The binder covers a patch of the OCT domain of the GTPase Obg from Thermobifida fusca where a helix lies beside an exposed strand edge, with hydrophobic side chains between them and acidic ones around the rim.

Target sequence: PREIGEIPFQVIPLGNNVFRVIGDKPTRWVRQTDFSNDEAVGYLADRLNRLGIEEALAEAGATAGAEVHIGDEDNPVVFDWDP

Starting minibinder, 76 residues: NEVEVPVEPRPGYTLLASLAWLRDGNLVEKRVWQREDGTAELVVTLTSPDGKRRITFRPLLPPMTPEEAERNVRNF

A model of the two together, with the target as the first chain:
Amino acid sequence: PREIGEIPFQVIPLGNNVFRVIGDKPTRWVRQTDFSNDEAVGYLADRLNRLGIEEALAEAGATAGAEVHIGDEDNPVVFDWDP
Amino acid sequence: NEVEVPVEPRPGYTLLASLAWLRDGNLVEKRVWQREDGTAELVVTLTSPDGKRRITFRPLLPPMTPEEAERNVRNF
């Protein structure tokens, strides 16, 4: 059987400018981030951008003020994106 | 590089701590809010130097005292 390639993340529109990001890497990254540390938060934002999340949000139709959920459905990390 | 940034009240939340400052030209705003159920919400906003790109993270945290919240916002 062929090796199955890893999908880095998916952006799922939820309506009303709300989006959900699913993926092992973004989920681990938000789980591992000390949000009380501003350098760590800046690093997270950079990693998400380099992974292509901001581009994918724009392609999915996100506009200024988009609400983005990453991680567990029950307790996601939420961020507001304002390109 | 501490700066004054107004904080608007949120119904159902108590502000435990607030700090805003500049880091390499980026505006960093951190607030710790207490919800009615006692849990804490940390709100961290990063705004680019030109003011055009902004991202805000809002993780929920375990309950904390005002003293712990103040320490949290000053962690950089």

Nothing here is measured in a lab: the structures are predicted, and each effect is judged by a computed score for the interface. Each round alters the best binder so far, called the parent, which stays in place unless a variant beats it.

## Round 1

What does R53W do in a binder loop? Predicted affinity decreases. Arg53 forms a salt bridge with the target's Glu54, which neutral tryptophan cannot replace, and the variant has no reliable placement.

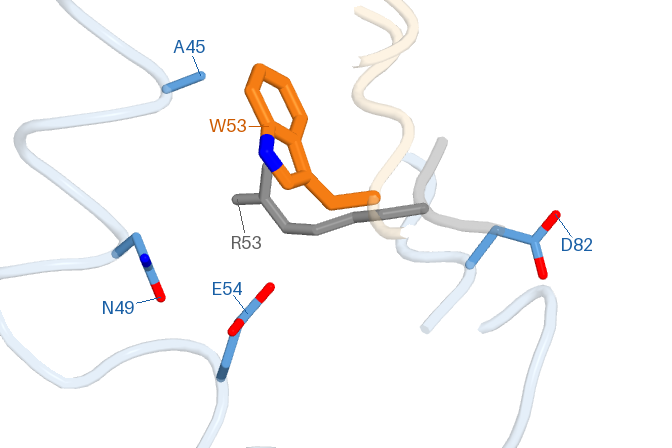
R53W near target Asn49 and Glu54, with the old side chain gray, the new one orange and target residues blue. Only one of the repeated predictions is pictured each time, with dashes for its possible hydrogen bonds; the description keeps to bonds found in a majority of the models.

## Round 2

How does R58Y/N75T fare? It comes out behind in the prediction. Arg58, on the binder's fourth strand, forms salt bridges with target Glu67 and Asp80, while the binder's loop residue Asn75 hydrogen-bonds to target Ser36. The new pose is uncertain; lost charge is a plausible cause, but either change could be responsible.

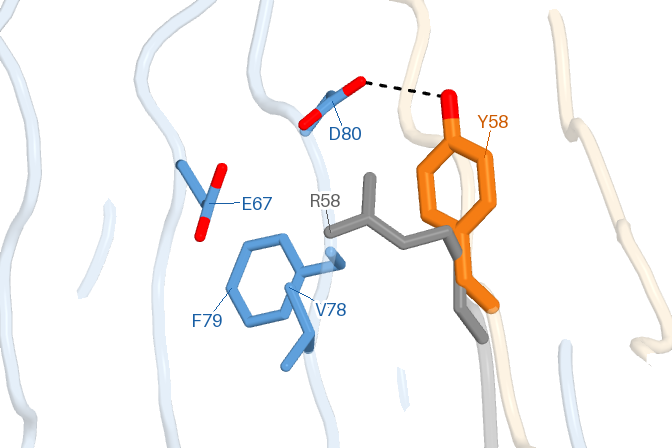
R58Y beside target Glu67, Val78 and Asp80.

## Round 3

What follows from I55V/F57M on the fourth strand? The score is about level. Val55 keeps target Ala45 but loses Phe79, while Met57 reaches most of Phe57's hydrophobic pocket, missing target Leu48. New packing of binder Val28 and Thr56 against target Asp38 and Asp80, respectively, may compensate.

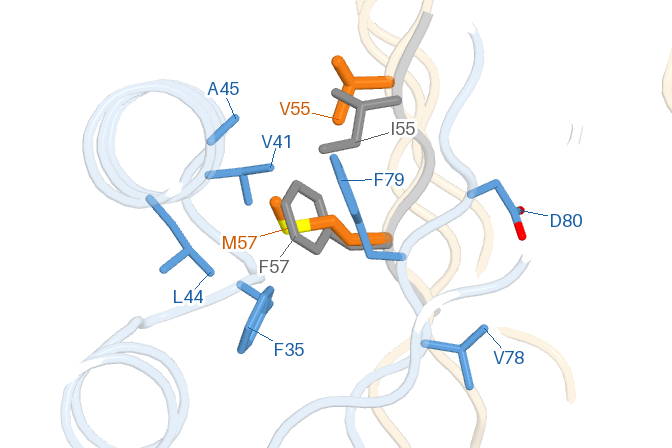
I55V/F57M among target Phe35, Val41, Ala45 and Phe79.

## Round 4

What if F57Y adds a hydroxyl to the ring? The modelled interface deteriorates. Phe57 nestles among target Phe35, Val41, Leu44, Ala45, Leu48 and Phe79. Tyrosine yields no dependable pose, perhaps because burying a hydroxyl in this oily pocket is costly.

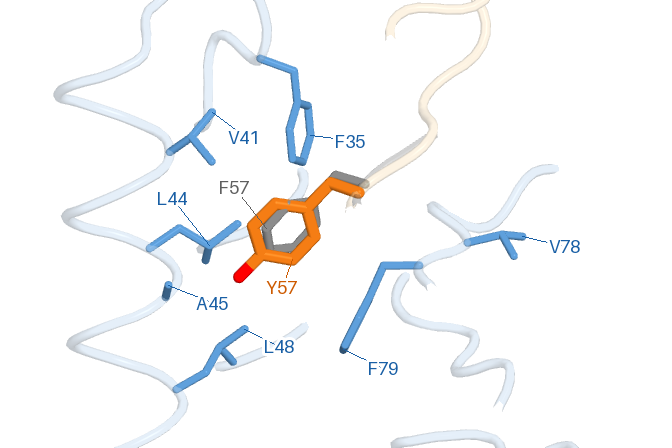
F57Y among target Phe35, Leu44, Leu48 and Phe79.

## Round 5

How does T56K/F57I compare? It is inferior by the score. In the parent, Thr56 pairs its backbone with target Asp80 and Phe57 fills the pocket. The variant cannot be placed with confidence, and the effects of the added charge and the missing ring cannot be separated.

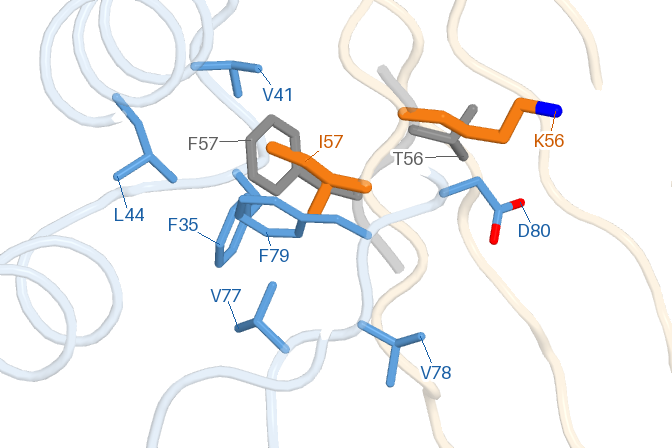
T56K/F57I near target Phe35, Phe79 and Asp80.

## Round 6

And F57L alone? The modelled interaction gets weaker. No trustworthy pose emerges to replace Phe57's pocket contacts. Leucine is hydrophobic too, so reach and shape probably matter here.

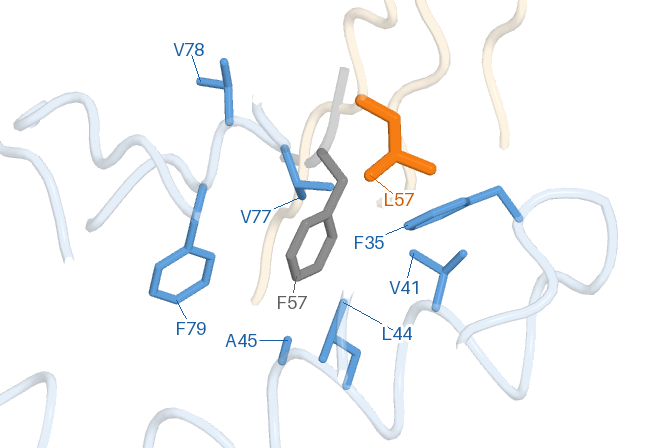
F57L among target Phe35, Val41 and Phe79.

## Round 7

What comes of L42Q/N72S? Predicted affinity falls. Leu42, on the binder's third strand, rests against target Phe35, and Asn72, in its helix, against target Ser36. Polar glutamine may suit the aromatic neighbour poorly, but the paired changes and an unresolved pose leave that open.

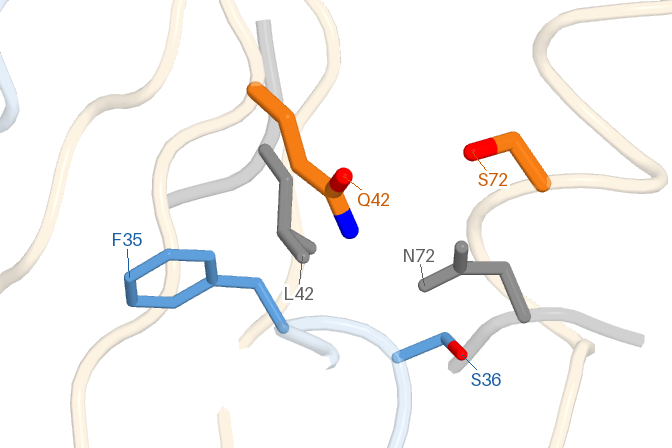
L42Q/N72S beside target Phe35 and Ser36.

## Round 8

Does R54K/N75Q make a difference? Predicted affinity is essentially unchanged. Lys54 preserves the backbone hydrogen bond to target Asp82, which needs no particular side chain, and Gln75 offers target Ser36 a hydrogen bond just as asparagine does.

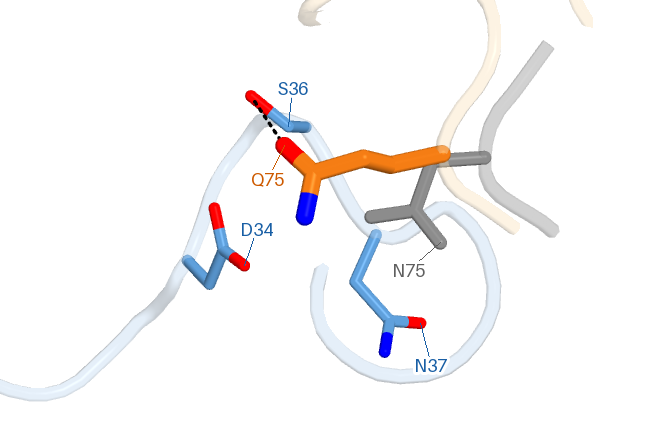
N75Q near target Asp34, Ser36 and Asn37.

## Round 9

Where does T56F leave the design? It falls behind in the prediction. Thr56 bonds to target Asp80 through its backbone, and the variant's position is unclear. Threonine's branched shape may help hold the strand, or the ring may crowd it.

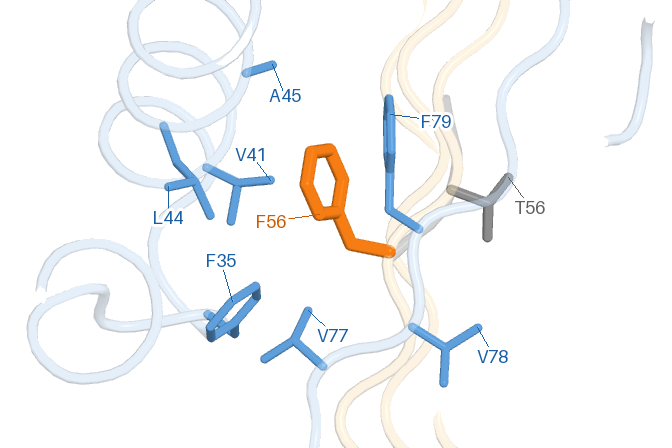
T56F with target Val77, Val78 and Phe79.

## Round 10

What about the loop changes K52R/N75G? The modelled interface holds steady. Either side chain at 52 only grazes target Asp82 and Pro83. Gly75 gives up the hydrogen bond to target Ser36, suggesting that this bond contributes little.

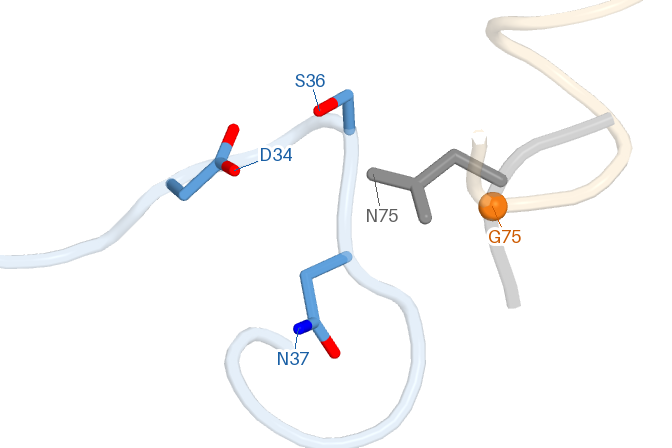
N75G near target Asp34, Ser36 and Asn37.

## Round 11

What happens when I55R puts a charge on the fourth strand? Predicted affinity increases greatly, and this variant becomes the parent. Ile55 touches target Ala45 and Phe79, whereas Arg55 keeps only Phe79. Binder Val28 and Thr56 gain packing on target Asp38 and Asp80, but they do so in round 3 without benefit. The contacts leave the gain unexplained, though a positive charge plausibly suits this acidic surface.

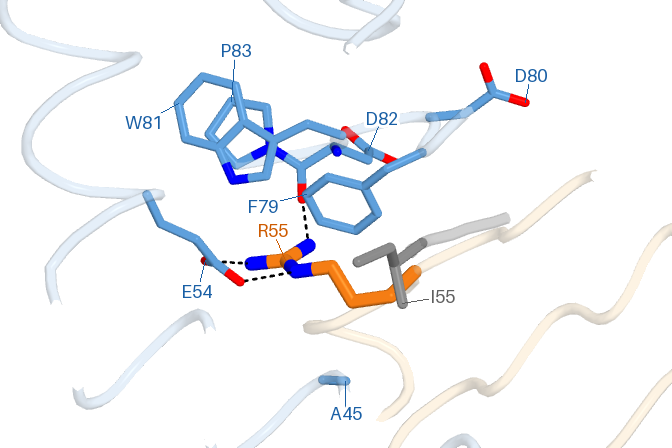
I55R among target Ala45, Glu54, Phe79 and Asp82.

## Round 12

How does L60N, in the loop after that strand, perform? The modelled interface improves, and the change is kept. Leu60 merely brushes the target's Asn75, while Asn60 hydrogen-bonds to it, probably a better match for a polar neighbour. The binder's own Asn75 gains packing on target Ser36, and its Arg55 leaves target Phe79.

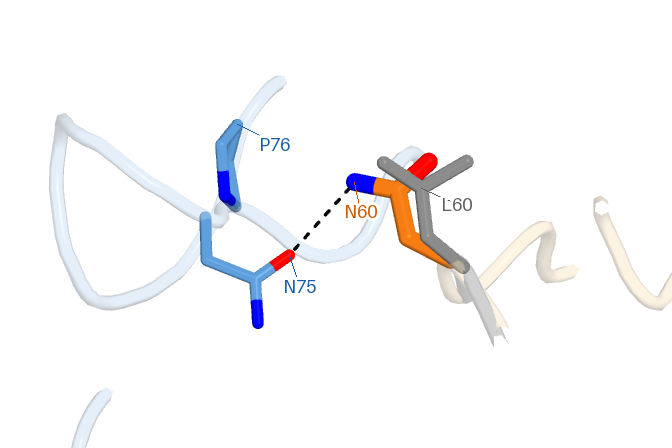
L60N beside target Asn75 and Pro76.

## Round 13

What is the effect of W21Y/F76Q? The pair is superior by the score and carries forward. On the first strand, Tyr21 retains tryptophan's packing against target Asp38 and adds a hydrogen bond. Terminal Gln76, like phenylalanine, hardly meets the target. Binder Asn75 also gains a bond to target Asp34, while binder Lys30 loses packing on target Ser36. Tyrosine's new bond may help, but neither change is tested alone.

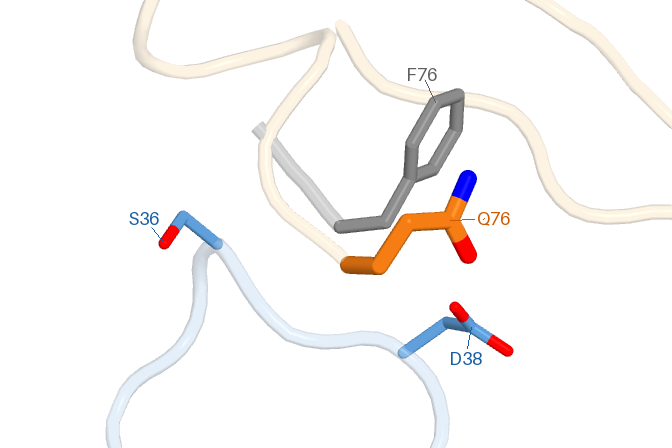
F76Q near target Ser36 and Asp38.

## Round 14

What does R54L/N72I bring? The modelled interaction gets stronger, making this the new parent. Before and after, binder positions 54 and 72 only skim target Asp82 and Ser36, respectively, and binder Asn75 loses its bond to target Asp34. These contacts do not explain the gain.

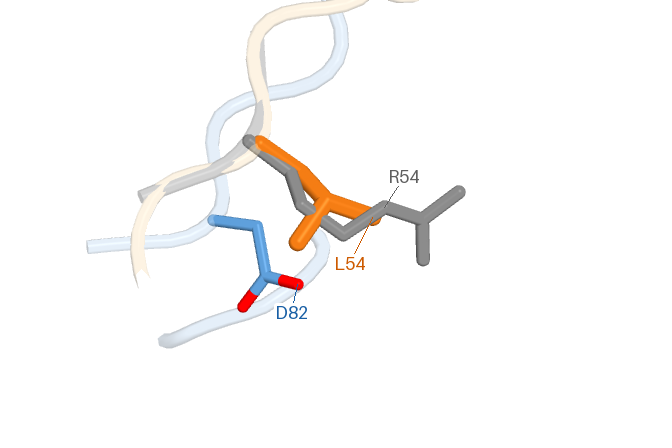
R54L beside target Asp82.

## Round 15

Does L46I on the third strand matter? It roughly ties with the parent in the prediction and is not kept. Ile46 retains leucine's contact with target Val41 and adds Asp38, so either hydrophobic shape seems acceptable.

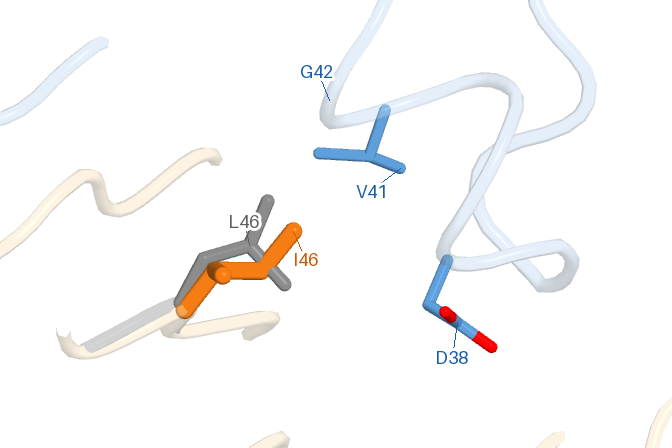
L46I near target Asp38, Val41 and Gly42.

## Round 16

How does T56G/R58A turn out? Predicted affinity decreases sharply. The parent's Thr56 and Arg58 pair with the target's strand at Asp80 and Val78, and Arg58 forms salt bridges with target Glu67 and Asp80. The variant has no credible pose. Glycine may loosen the strand while alanine removes the charge, though their shares are unknown.

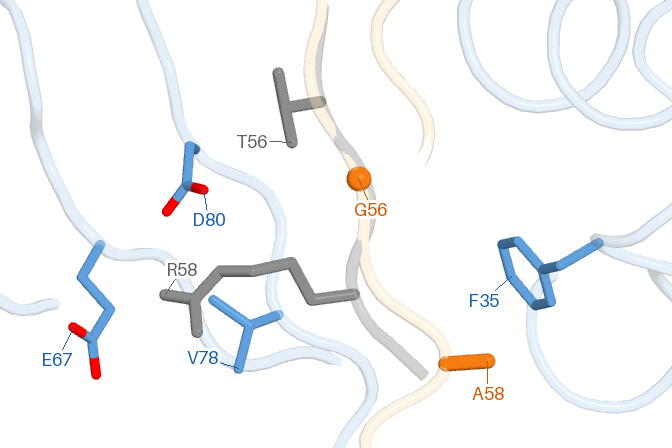
T56G/R58A laid onto the parent's pose, near target Glu67, Val78 and Asp80.

## Round 17

What if L42F places a ring on the third strand? The modelled interaction stays about as strong, so Leu42 remains. Phe42 keeps the contact with target Phe35 and also reaches Ser36, with no evident reward for the extra bulk.

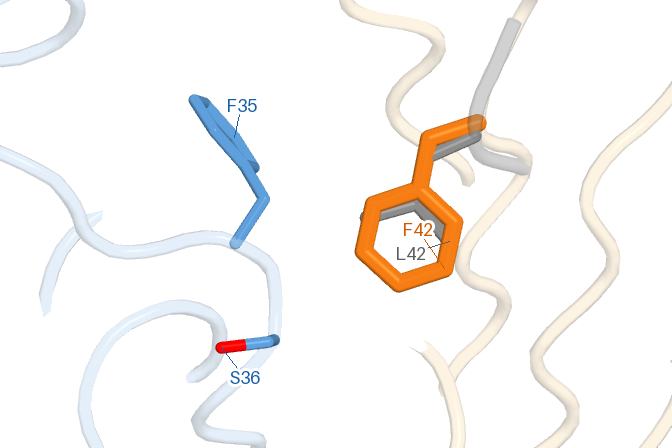
L42F beside target Phe35 and Ser36.

## Round 18

How does F57Y behave in the present parent? It comes out far behind in the prediction. Tyr57 holds target Phe35, Val41 and Phe79 but loses Leu44, Ala45, Leu48 and Val77, consistent with a hydroxyl fitting the pocket poorly. Binder Arg55 trades its contacts in this parent, packing on target Ala45 and a salt bridge with Asp46, for target Glu54, Phe79 and Asp82.

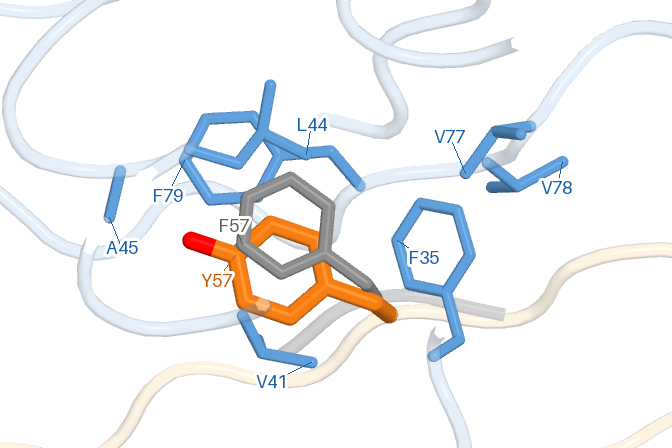
F57Y among target Phe35, Val41, Leu44 and Phe79.

## Round 19

And F57L in this parent? The modelled interface deteriorates severely. Leu57 loses the pocket contacts and instead packs and pairs backbones with target Val78. The binder shifts, its Arg55 moving to target Asp80, its Val44 leaving target Val41 and its Arg53 parting from target Glu54. Phenylalanine thus appears to anchor the whole arrangement.

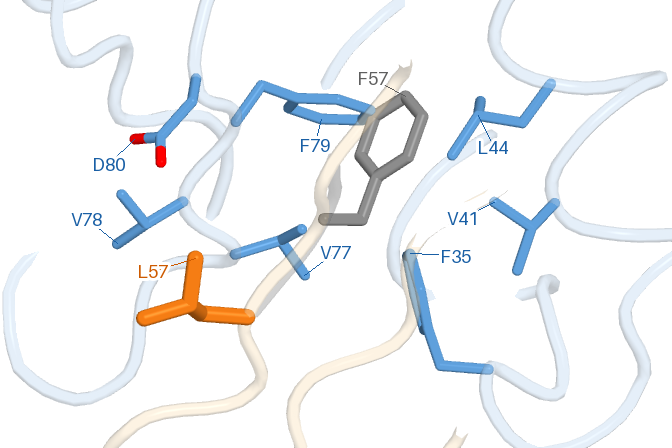
F57L near target Phe35, Val78, Phe79 and Asp80.

## The design and its target

The best design is that of round 14, which carries W21Y/R54L/I55R/L60N/N72I/F76Q. It comes out far ahead of the start in the prediction, with a confidently modelled interface.

Its sequence: NEVEVPVEPRPGYTLLASLAYLRDGNLVEKRVWQREDGTAELVVTLTSPDGKRLRTFRPNLPPMTPEEAERIVRNQ

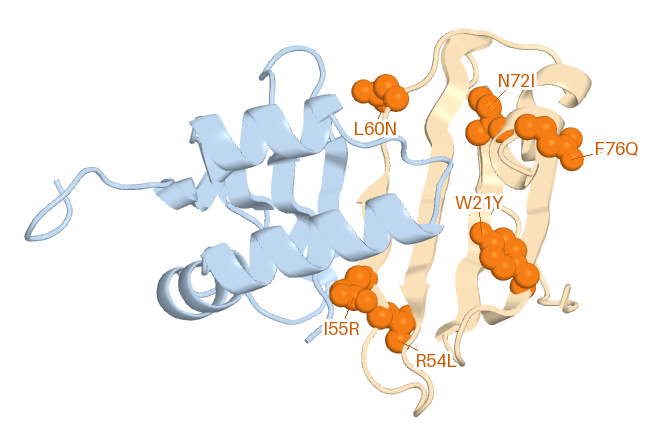
The final complex, with the target pale blue, the binder pale orange and side chains that differ from the start as orange spheres.

What does this target want from a binder? The predictions favor a strand that pairs with target Val78 and Asp80 through binder Arg58 and Thr56, and sets Phe57 into the hydrophobic pocket. Nonpolar side chains at binder positions 42, 44 and 46 cover target Phe35 and Val41, with some freedom of shape at 42 and 46.

Around that core, they favor arginines facing acids: binder Arg53 with target Glu54, Arg55 with Asp46, and Arg58 with Glu67 and Asp80. Hydrogen-bonding side chains suit the rim, with Asn60 facing target Asn75 and, less certainly, Tyr21 facing target Asp38. The binder's position 75 seems more forgiving.

The predictions disfavor tyrosine or leucine at binder position 57, although flexible methionine is tolerated alongside I55V. They also argue against tryptophan at 53, phenylalanine at 56, and the paired changes that remove Arg58 or make position 42 polar.